Editing a Nanobody Against a Triparma Lectin

The target is a lectin from Triparma, possibly a single domain of it: MAFDPALIELKWENHSENDEGDFDSYRTSIITYNSKEIWRHSTSSHSNIGGAWGSEHTAVLSADKKLVLLTVVAVSGDVSTGRVTTAQDTKTINIEKLTLAN

The starting binder, and first template, is this nanobody, numbered sequentially: EVQLVESGGGLVRAGGSLRLSCAASLRSPDLKIYAFGWFRQDPGKEREFVAAIWLMFGSKSYPDSVKGRFTISKDNARNAVYLQMNNLKPEDTAVYYCAVLVLNERTGESETYWGQGTQVTVSS

Predicted starting complex, target first:
Amino acid sequence: MAFDPALIELKWENHSENDEGDFDSYRTSIITYNSKEIWRHSTSSHSNIGGAWGSEHTAVLSADKKLVLLTVVAVSGDVSTGRVTTAQDTKTINIEKLTLAN
Amino acid sequence: EVQLVESGGGLVRAGGSLRLSCAASLRSPDLKIYAFGWFRQDPGKEREFVAAIWLMFGSKSYPDSVKGRFTISKDNARNAVYLQMNNLKPEDTAVYYCAVLVLNERTGESETYWGQGTQVTVSS
């Protein structure tokens, strides 16, 4: 069965909640092939009272739609203390291979 | 490495409004702003958190004492942050400080830079 890049779609969803000074944020990226989900990635973050921690991500399809480049950035910090730390990880996911396995 | 210019304080009657401004100048391309904050301080007391905005997450946070009355916002083009203060009360009288949390992405070192403070006085 030949891979048809026209059947690949990348979608993302964002959701946030604010409860008594706590702020939660969620992001999910979803790839479908022929309307069937074949891959997803979710990240979340939390912030309150000058501080925050969690992660965000971006997902970018290659031009031929055979790969996705996933970048995840984690952040933890607090404005009052002057501390922030970050970490970033980037990896490539073979979308064509996932499609063929299903 | 970071310079802050604050403005907008003053004397206002209870129920009134003020808008504080703070502009940050970054002296190195290695520096990145992660958050802006506003804090306030009465003489002889510790600083009190008033508002923060986190740039990566887009989140804004406030303590209950100002929630619904104060709004933090940003202008990315100017590296500026604002505090809109509505329905002011005498209890809001304090020196207000802008804070900018900065990471040097080359060295991994972080620091909060503080403004010199602007007086807000709310009369009965």
């Amino acid at each position: 069965m030949a891979f048809d890049p026209a059947l690949i779609e990348l979608k993302w969803e964002n959701h946030s909640e604010n409860d008594e000074g706590d702020f939660d944020s969620y992001r999910t990226s979803i790839i479908t092939y022929n309307s069937k989900e074949i891959w997803r990635h979710s990240t979340s973050s939390h912030s309150n009272i000058g501080g925050a921690w969690g992660s965000e991500h971006t997902a970018v399809l290659s031009a031929d739609k055979k790969l996705v480049l996933l970048t995840v950035v984690a952040v933890s910090g607090d404005v009052s203390t002057g501390r922030v730390t970050t970490a970033q990880d980037t990896k490539t996911i073979n979308i064509e291979k996932l499609t063929l396995a299903n | 490495e970071v310079q802050l210019v604050e403005s907008g304080g003053g004397l206002v009657r209870a129920g009134g409004s003020l808008r504080l401004s703070c502009a940050a100048s970054l002296r190195s391309p290695d520096l990145k702003i992660y958050a802006f904050g506003w804090f306030r301080q009465d003489p002889g007391k510790e600083r009190e958190f008033v508002a923060a905005i986190w740039l990566m997450f887009g989140s804004k946070s406030y303590p209950d004492s100002v929630k619904g009355r104060f709004t933090i916002s940003k202008d990315n083009a100017r590296n500026a942050v604002y505090l809109q203060m509505n329905n002011l009360k005498p209890e809001d009288t304090a020196v207000y400080y802008c804070a900018v949390l900065v990471l040097n992405e080359r060295t991994g070192e972080s620091e909060t830079y503080w403004g010199q403070g602007t007086q807000v006085t709310v009369s009965s």

All structures and binding outcomes here are computed predictions, and none is measured in an experiment.

The first variant changes Gly58 to Arg in the binder's CDR2, and predicted binding gets better. Glycine has no steady contact with the target, and arginine only brushes target Asn14 and Phe23, so the contacts do not explain the gain. Arg58 enters the template.

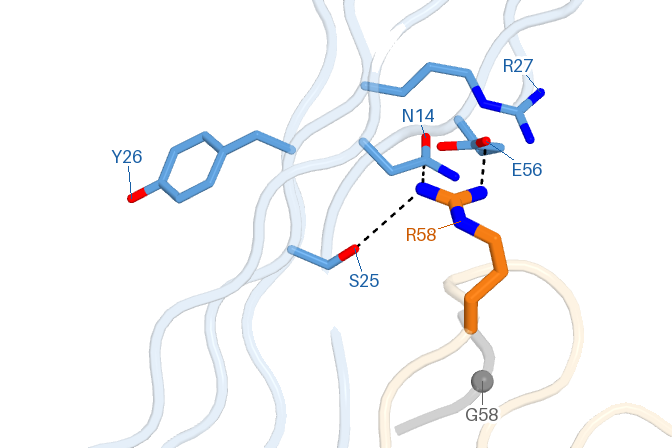
Gly58 to Arg near target Asn14, Ser25, Arg27 and Glu56, with the old side chain gray, the new one orange and target residues blue. These views use one predicted model apiece and draw its polar contacts as dashes; the text counts only contacts that most of the models share.

The binder with Leu101 to Gln and Ser110 to Arg, both in CDR3, is predicted to fall far short of the template. Leu101 rests against target Val79, Gly82, Arg83 and Val84, while Ser110 hydrogen bonds to the backbone of target Gly82 and Val84. The variant has no reliable pose. A polar amide may suit the greasy valines poorly, or arginine may crowd the backbone.

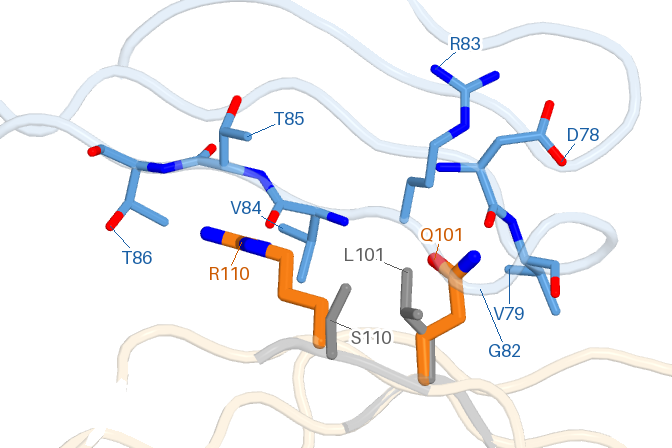
Leu101 to Gln and Ser110 to Arg, laid onto the template's pose, near target Val79, Gly82, Arg83 and Val84.

With Ala52 to Thr and Phe57 to Tyr in CDR2, the binder is expected to hold the target about as tightly as before. Thr52 gains packing and a backbone hydrogen bond at target Ile49. Tyr57 keeps phenylalanine's packing on target Ser45, Ala52, Trp53 and Glu56, and hydrogen bonds to the backbone of target Gly54 and Val75. Other contacts come and go, and the added bonds bring no net gain. The template stands.

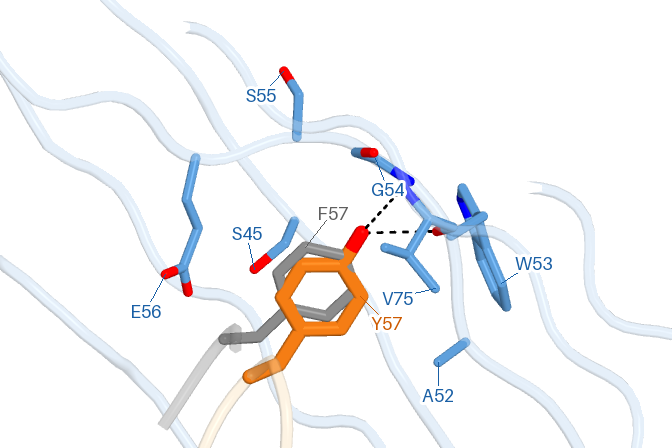
Phe57 to Tyr among target Ser45, Ala52, Trp53, Gly54, Glu56 and Val75.

For Tyr34 to Thr in CDR1 and Thr112 to Ser in CDR3, predicted binding gets far worse. In the template, Tyr34 covers target Val75, Val84 and Thr86, and Thr112 leans on target Val79 while bonding to its backbone and that of Gly82. No dependable pose remains. Both edits remove nonpolar bulk, and either could be responsible.

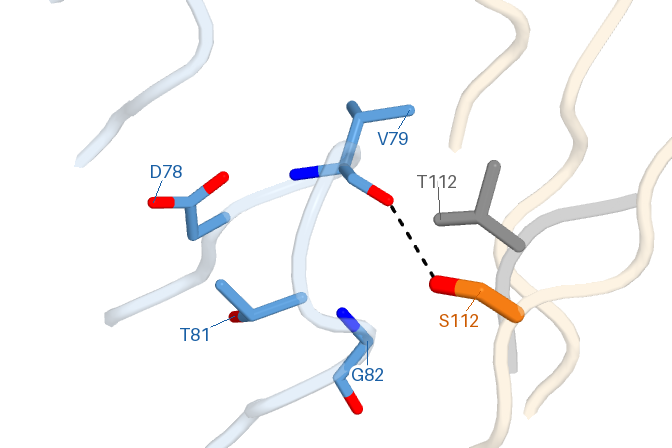
Thr112 to Ser beside target Asp78, Val79, Thr81 and Gly82.

The binder with Met56 to Ile and Arg58 to Gly in CDR2 roughly matches the template in the prediction. Isoleucine keeps methionine's contacts with target Val73 and Val75 but not Glu56, and glycine gives up arginine's faint contacts. Either both edits matter little here or their effects cancel. Neither is kept.

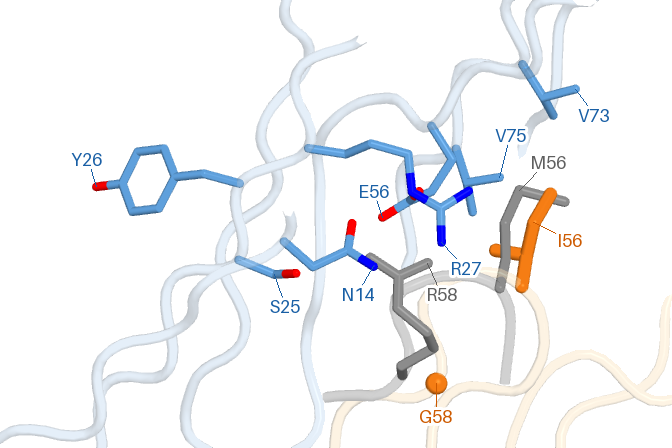
Met56 to Ile and Arg58 to Gly near target Asn14, Ser25, Glu56, Val73 and Val75.

With Ser110 to Thr alone, the binder is expected to hold the target far more loosely. Serine's hydrogen bonds to the backbone of target Gly82 and Val84 give way to a model with no trustworthy pose. Threonine retains the hydroxyl, so its extra methyl group probably does not fit. Crowding would also be consistent with the earlier Arg110 variant.

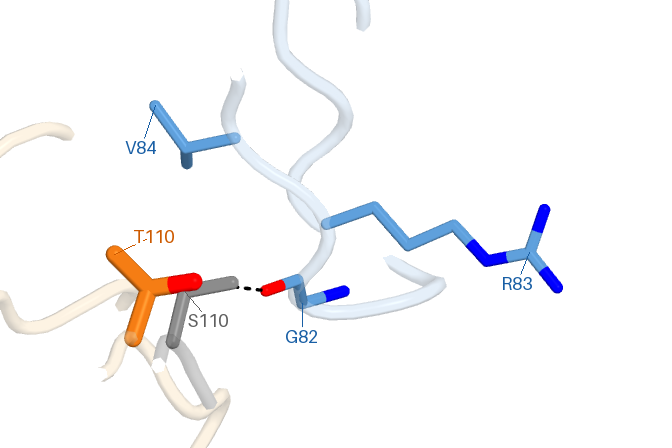
Ser110 to Thr beside target Gly82, Arg83 and Val84.

When Phe57 to Met is combined with Glu111 to Gln in CDR3, predicted binding gets worse. Methionine loses the ring's contacts with target Trp53, Gly54 and Ser55, and binder Met56 slips off target Glu56 and Val75. Gln111 keeps the backbone-to-backbone hydrogen bond with target Gly82. A flat ring may cover this shallow surface better, although the lost charge at binder position 111 could also matter.

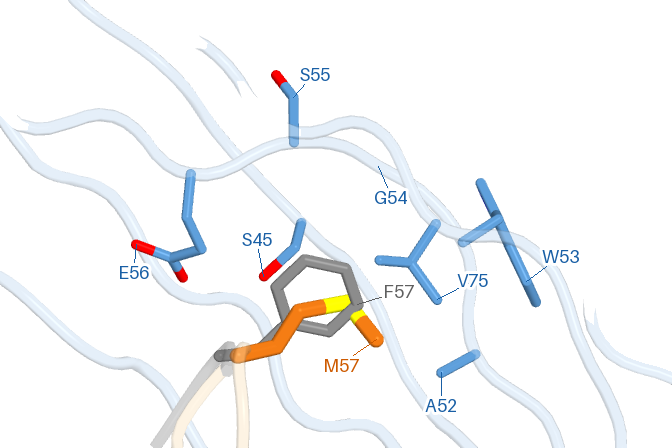
Phe57 to Met among target Ser45, Ala52, Trp53, Gly54, Ser55 and Val75.

The binder with Arg58 to Asn is predicted to be about level with the template. Arginine grazes target Asn14 and Phe23, and asparagine grazes only Phe23. A positive charge appears unnecessary here, but the template keeps Arg58.

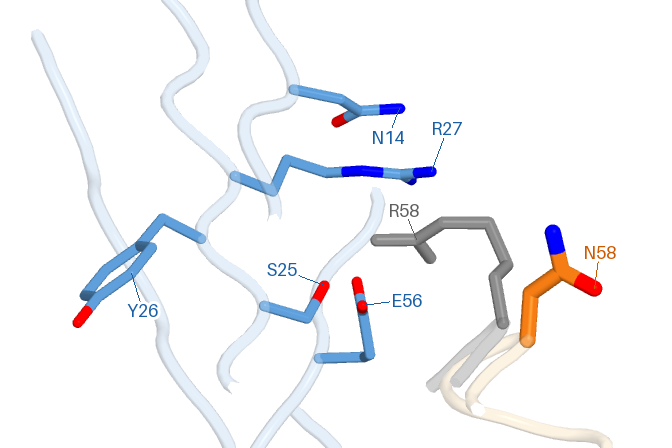
Arg58 to Asn near target Asn14, Ser25, Arg27 and Glu56.

With Ser59 to Phe in CDR2, the binder is expected to grip more loosely. Serine lies against target Phe23 and hydrogen bonds to target Ser47. Phenylalanine touches both but cannot make that bond, and binder Met56 and Phe57 lose contact with target Glu56 and Trp53, respectively. The ring probably costs a polar anchor and disturbs the loop.

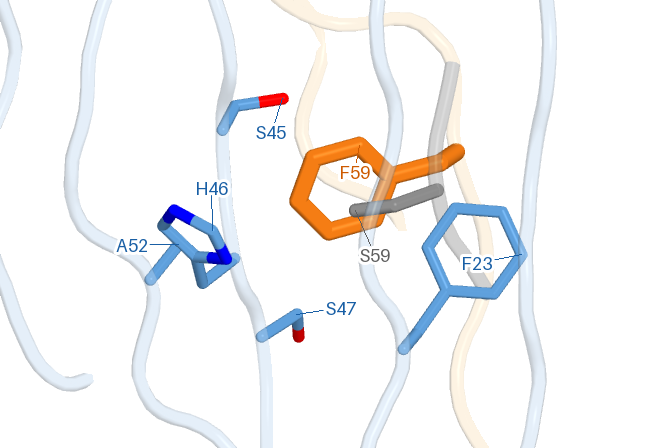
Ser59 to Phe near target Phe23, Ser45 and Ser47.

For Ala35 to Met in CDR1 and Leu101 to Ile, predicted binding gets much worse. Ala35 only just reaches target Val79, which Leu101 also contacts, and the variant cannot be placed with confidence. Methionine may overfill the space, or isoleucine, which branches nearer the backbone than leucine, may have the wrong shape.

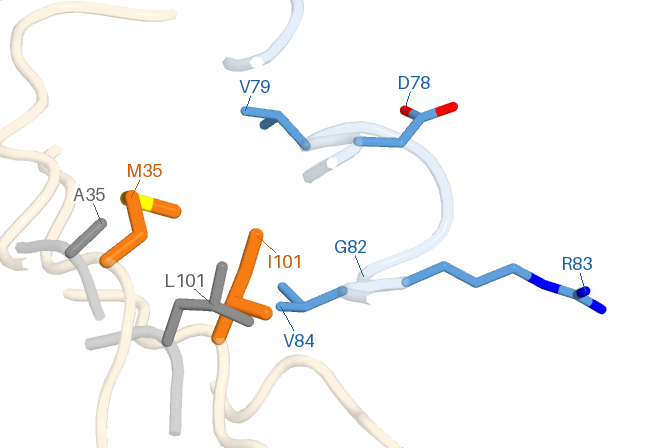
Ala35 to Met and Leu101 to Ile near target Val79, Gly82, Arg83 and Val84.

The binder with Arg58 to Pro and Leu101 to His is predicted to underperform the template by a wide margin. Again the pose is uncertain. Proline constrains the CDR2 backbone, and histidine replaces the leucine between target Val79 and Val84 with a polar ring. All three variants that replace Leu101 fare badly, which suggests leucine matters, though each carries a second edit.

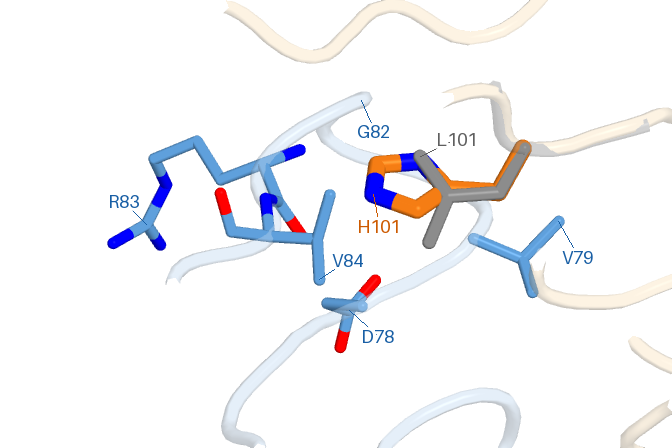
Leu101 to His, laid onto the template's pose, near target Val79, Gly82, Arg83 and Val84.

With Leu103 to Ile in CDR3, the binder is expected to bind far more weakly. Leucine sits against target Val84, whereas isoleucine hardly reaches it. Binder Trp114 picks up target Ser80, but binder Glu111 loses its backbone bond to target Gly82. The shifted branch may unsettle the whole loop.

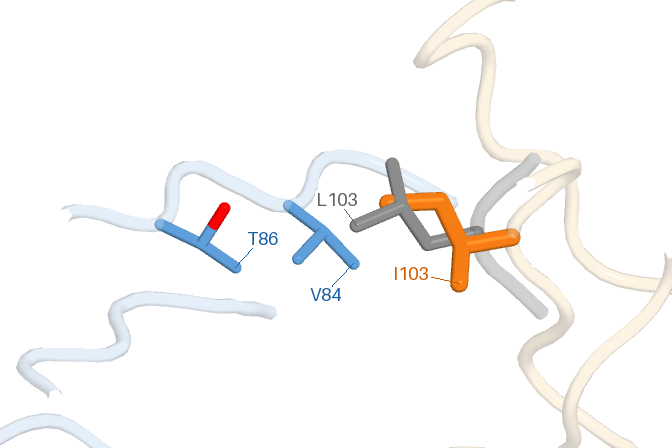
Leu103 to Ile beside target Val84 and Thr86.

When Ser61 to Thr in CDR2 is paired with Ala99 to Ser in CDR3, predicted binding improves. Ser61 only skims the target, while Thr61 presses on target Ser47 and hydrogen bonds to the backbone of target Ile49. Binder Trp54 also gains a bond to the backbone of target Gly50. Residue 99 of the binder scarcely meets target Val79 in either form. The contacts point to threonine, but the edits are not separated, and both enter the template.

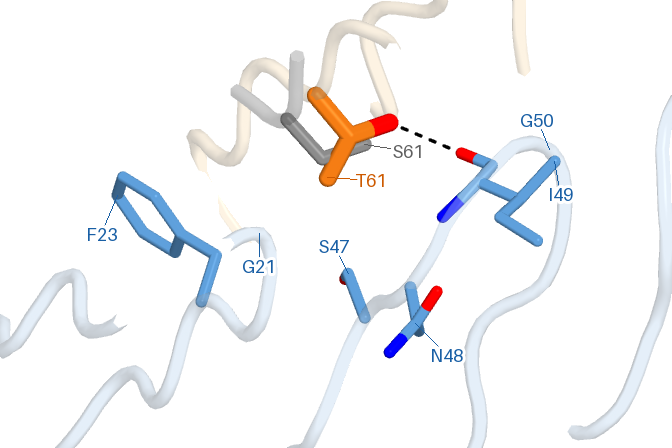
Ser61 to Thr near target Ser47, Asn48, Ile49 and Gly50.

The binder with Ser59 to Thr and Leu103 to Ile trails the new template badly in the prediction. Thr59 preserves serine's contacts with target Phe23 and Ser47, and Ile103 this time stays against target Val84. However, binder Tyr34 loses target Val84, Leu101 loses target Arg83, and Trp54 loses its bond to target Gly50. Ile103, already costly alone, is the likelier cause, perhaps by displacing its neighbors.

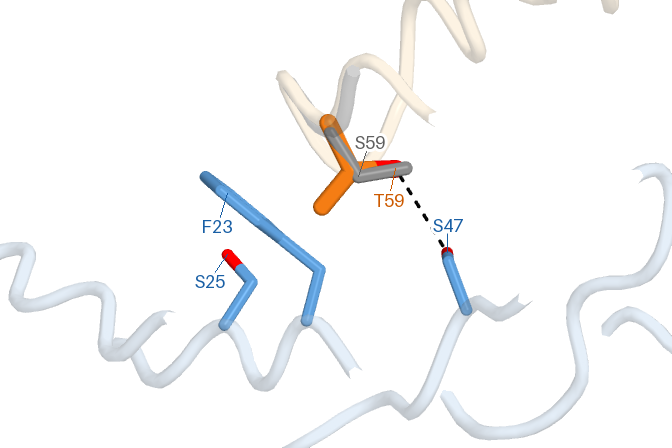
Ser59 to Thr near target Phe23, Ser25 and Ser47.

With Lys60 to Phe in CDR2, the binder is expected to hold the target more tightly. Lysine makes only glancing contact with target Phe23, whereas phenylalanine settles against it. Pairing two aromatic rings plausibly buries more nonpolar surface, outweighing the packing that binder Ser110 loses on target Val84. Phe60 joins the template.

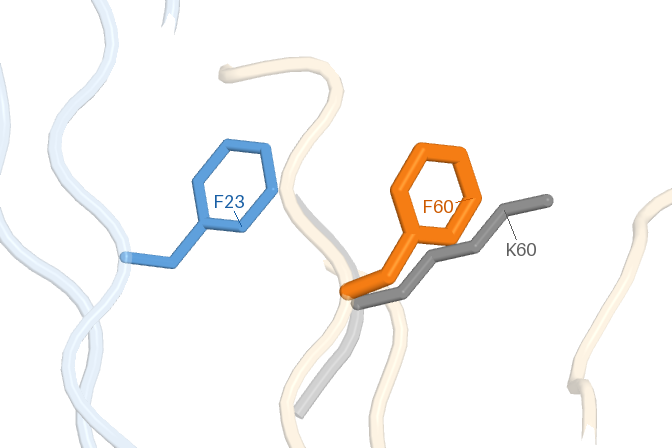
Lys60 to Phe beside target Phe23.

For Thr61 to Ser together with Glu111 to Gln, predicted binding gets far worse. Serine keeps the bond to target Ile49 but loses the packing on target Ser47, and Gln111 still bonds to target Gly82. Binder Trp54 loses target Gly50 and Val84, and Leu101 loses target Arg83. Threonine's methyl may help seat CDR2, but both variants containing Gln111 decline, so the cause remains open.

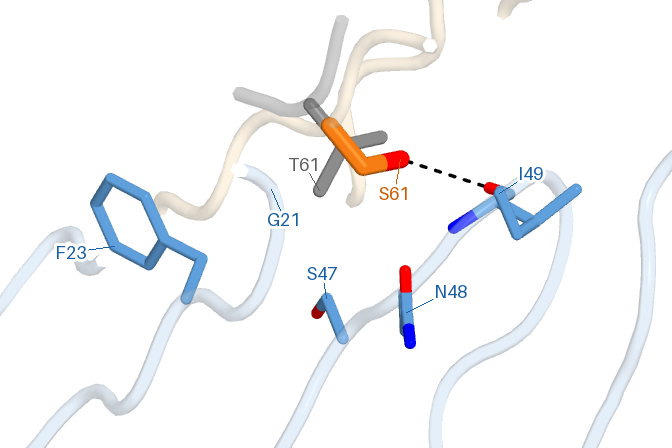
Thr61 to Ser near target Ser47, Asn48 and Ile49.

The best design carries Gly58 to Arg, Lys60 to Phe, Ser61 to Thr and Ala99 to Ser, and is predicted to bind far better than the starting nanobody: EVQLVESGGGLVRAGGSLRLSCAASLRSPDLKIYAFGWFRQDPGKEREFVAAIWLMFRSFTYPDSVKGRFTISKDNARNAVYLQMNNLKPEDTAVYYCSVLVLNERTGESETYWGQGTQVTVSS

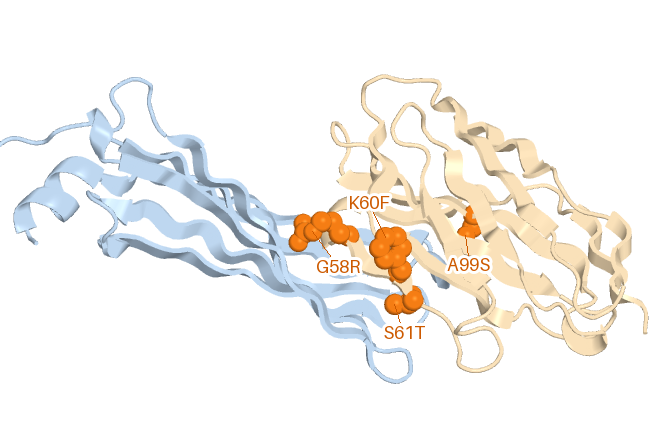
The final complex, with the target pale blue, the binder pale orange and the changed side chains as orange spheres.

The predictions favor a binder that preserves a close fit around target Val79 to Val84. Leu101, Leu103 and Tyr34 supply nonpolar packing there, while Ser110, the Glu111 backbone and Thr112 hydrogen bond to the target's main chain. Framework Phe39 and Phe49 add packing on target Val79 and Ile49, respectively.

In CDR2, they favor Trp54 over target Gly51 and Ala52, a nonpolar residue at 56, an aromatic ring at 57, a small hydroxyl side chain at 59 for target Ser47, Phe60 against target Phe23, and probably Thr61. Position 58 is more tolerant, although in the final model its arginine hydrogen bonds to target Ser25 and forms a salt bridge with target Glu56, close to the like-charged target Arg27.

The predictions argue against a bulky ring at binder position 59, against replacing Leu101, and against seemingly conservative edits in CDR3, where Ser110 to Thr and Leu103 to Ile each carry a large predicted cost alone.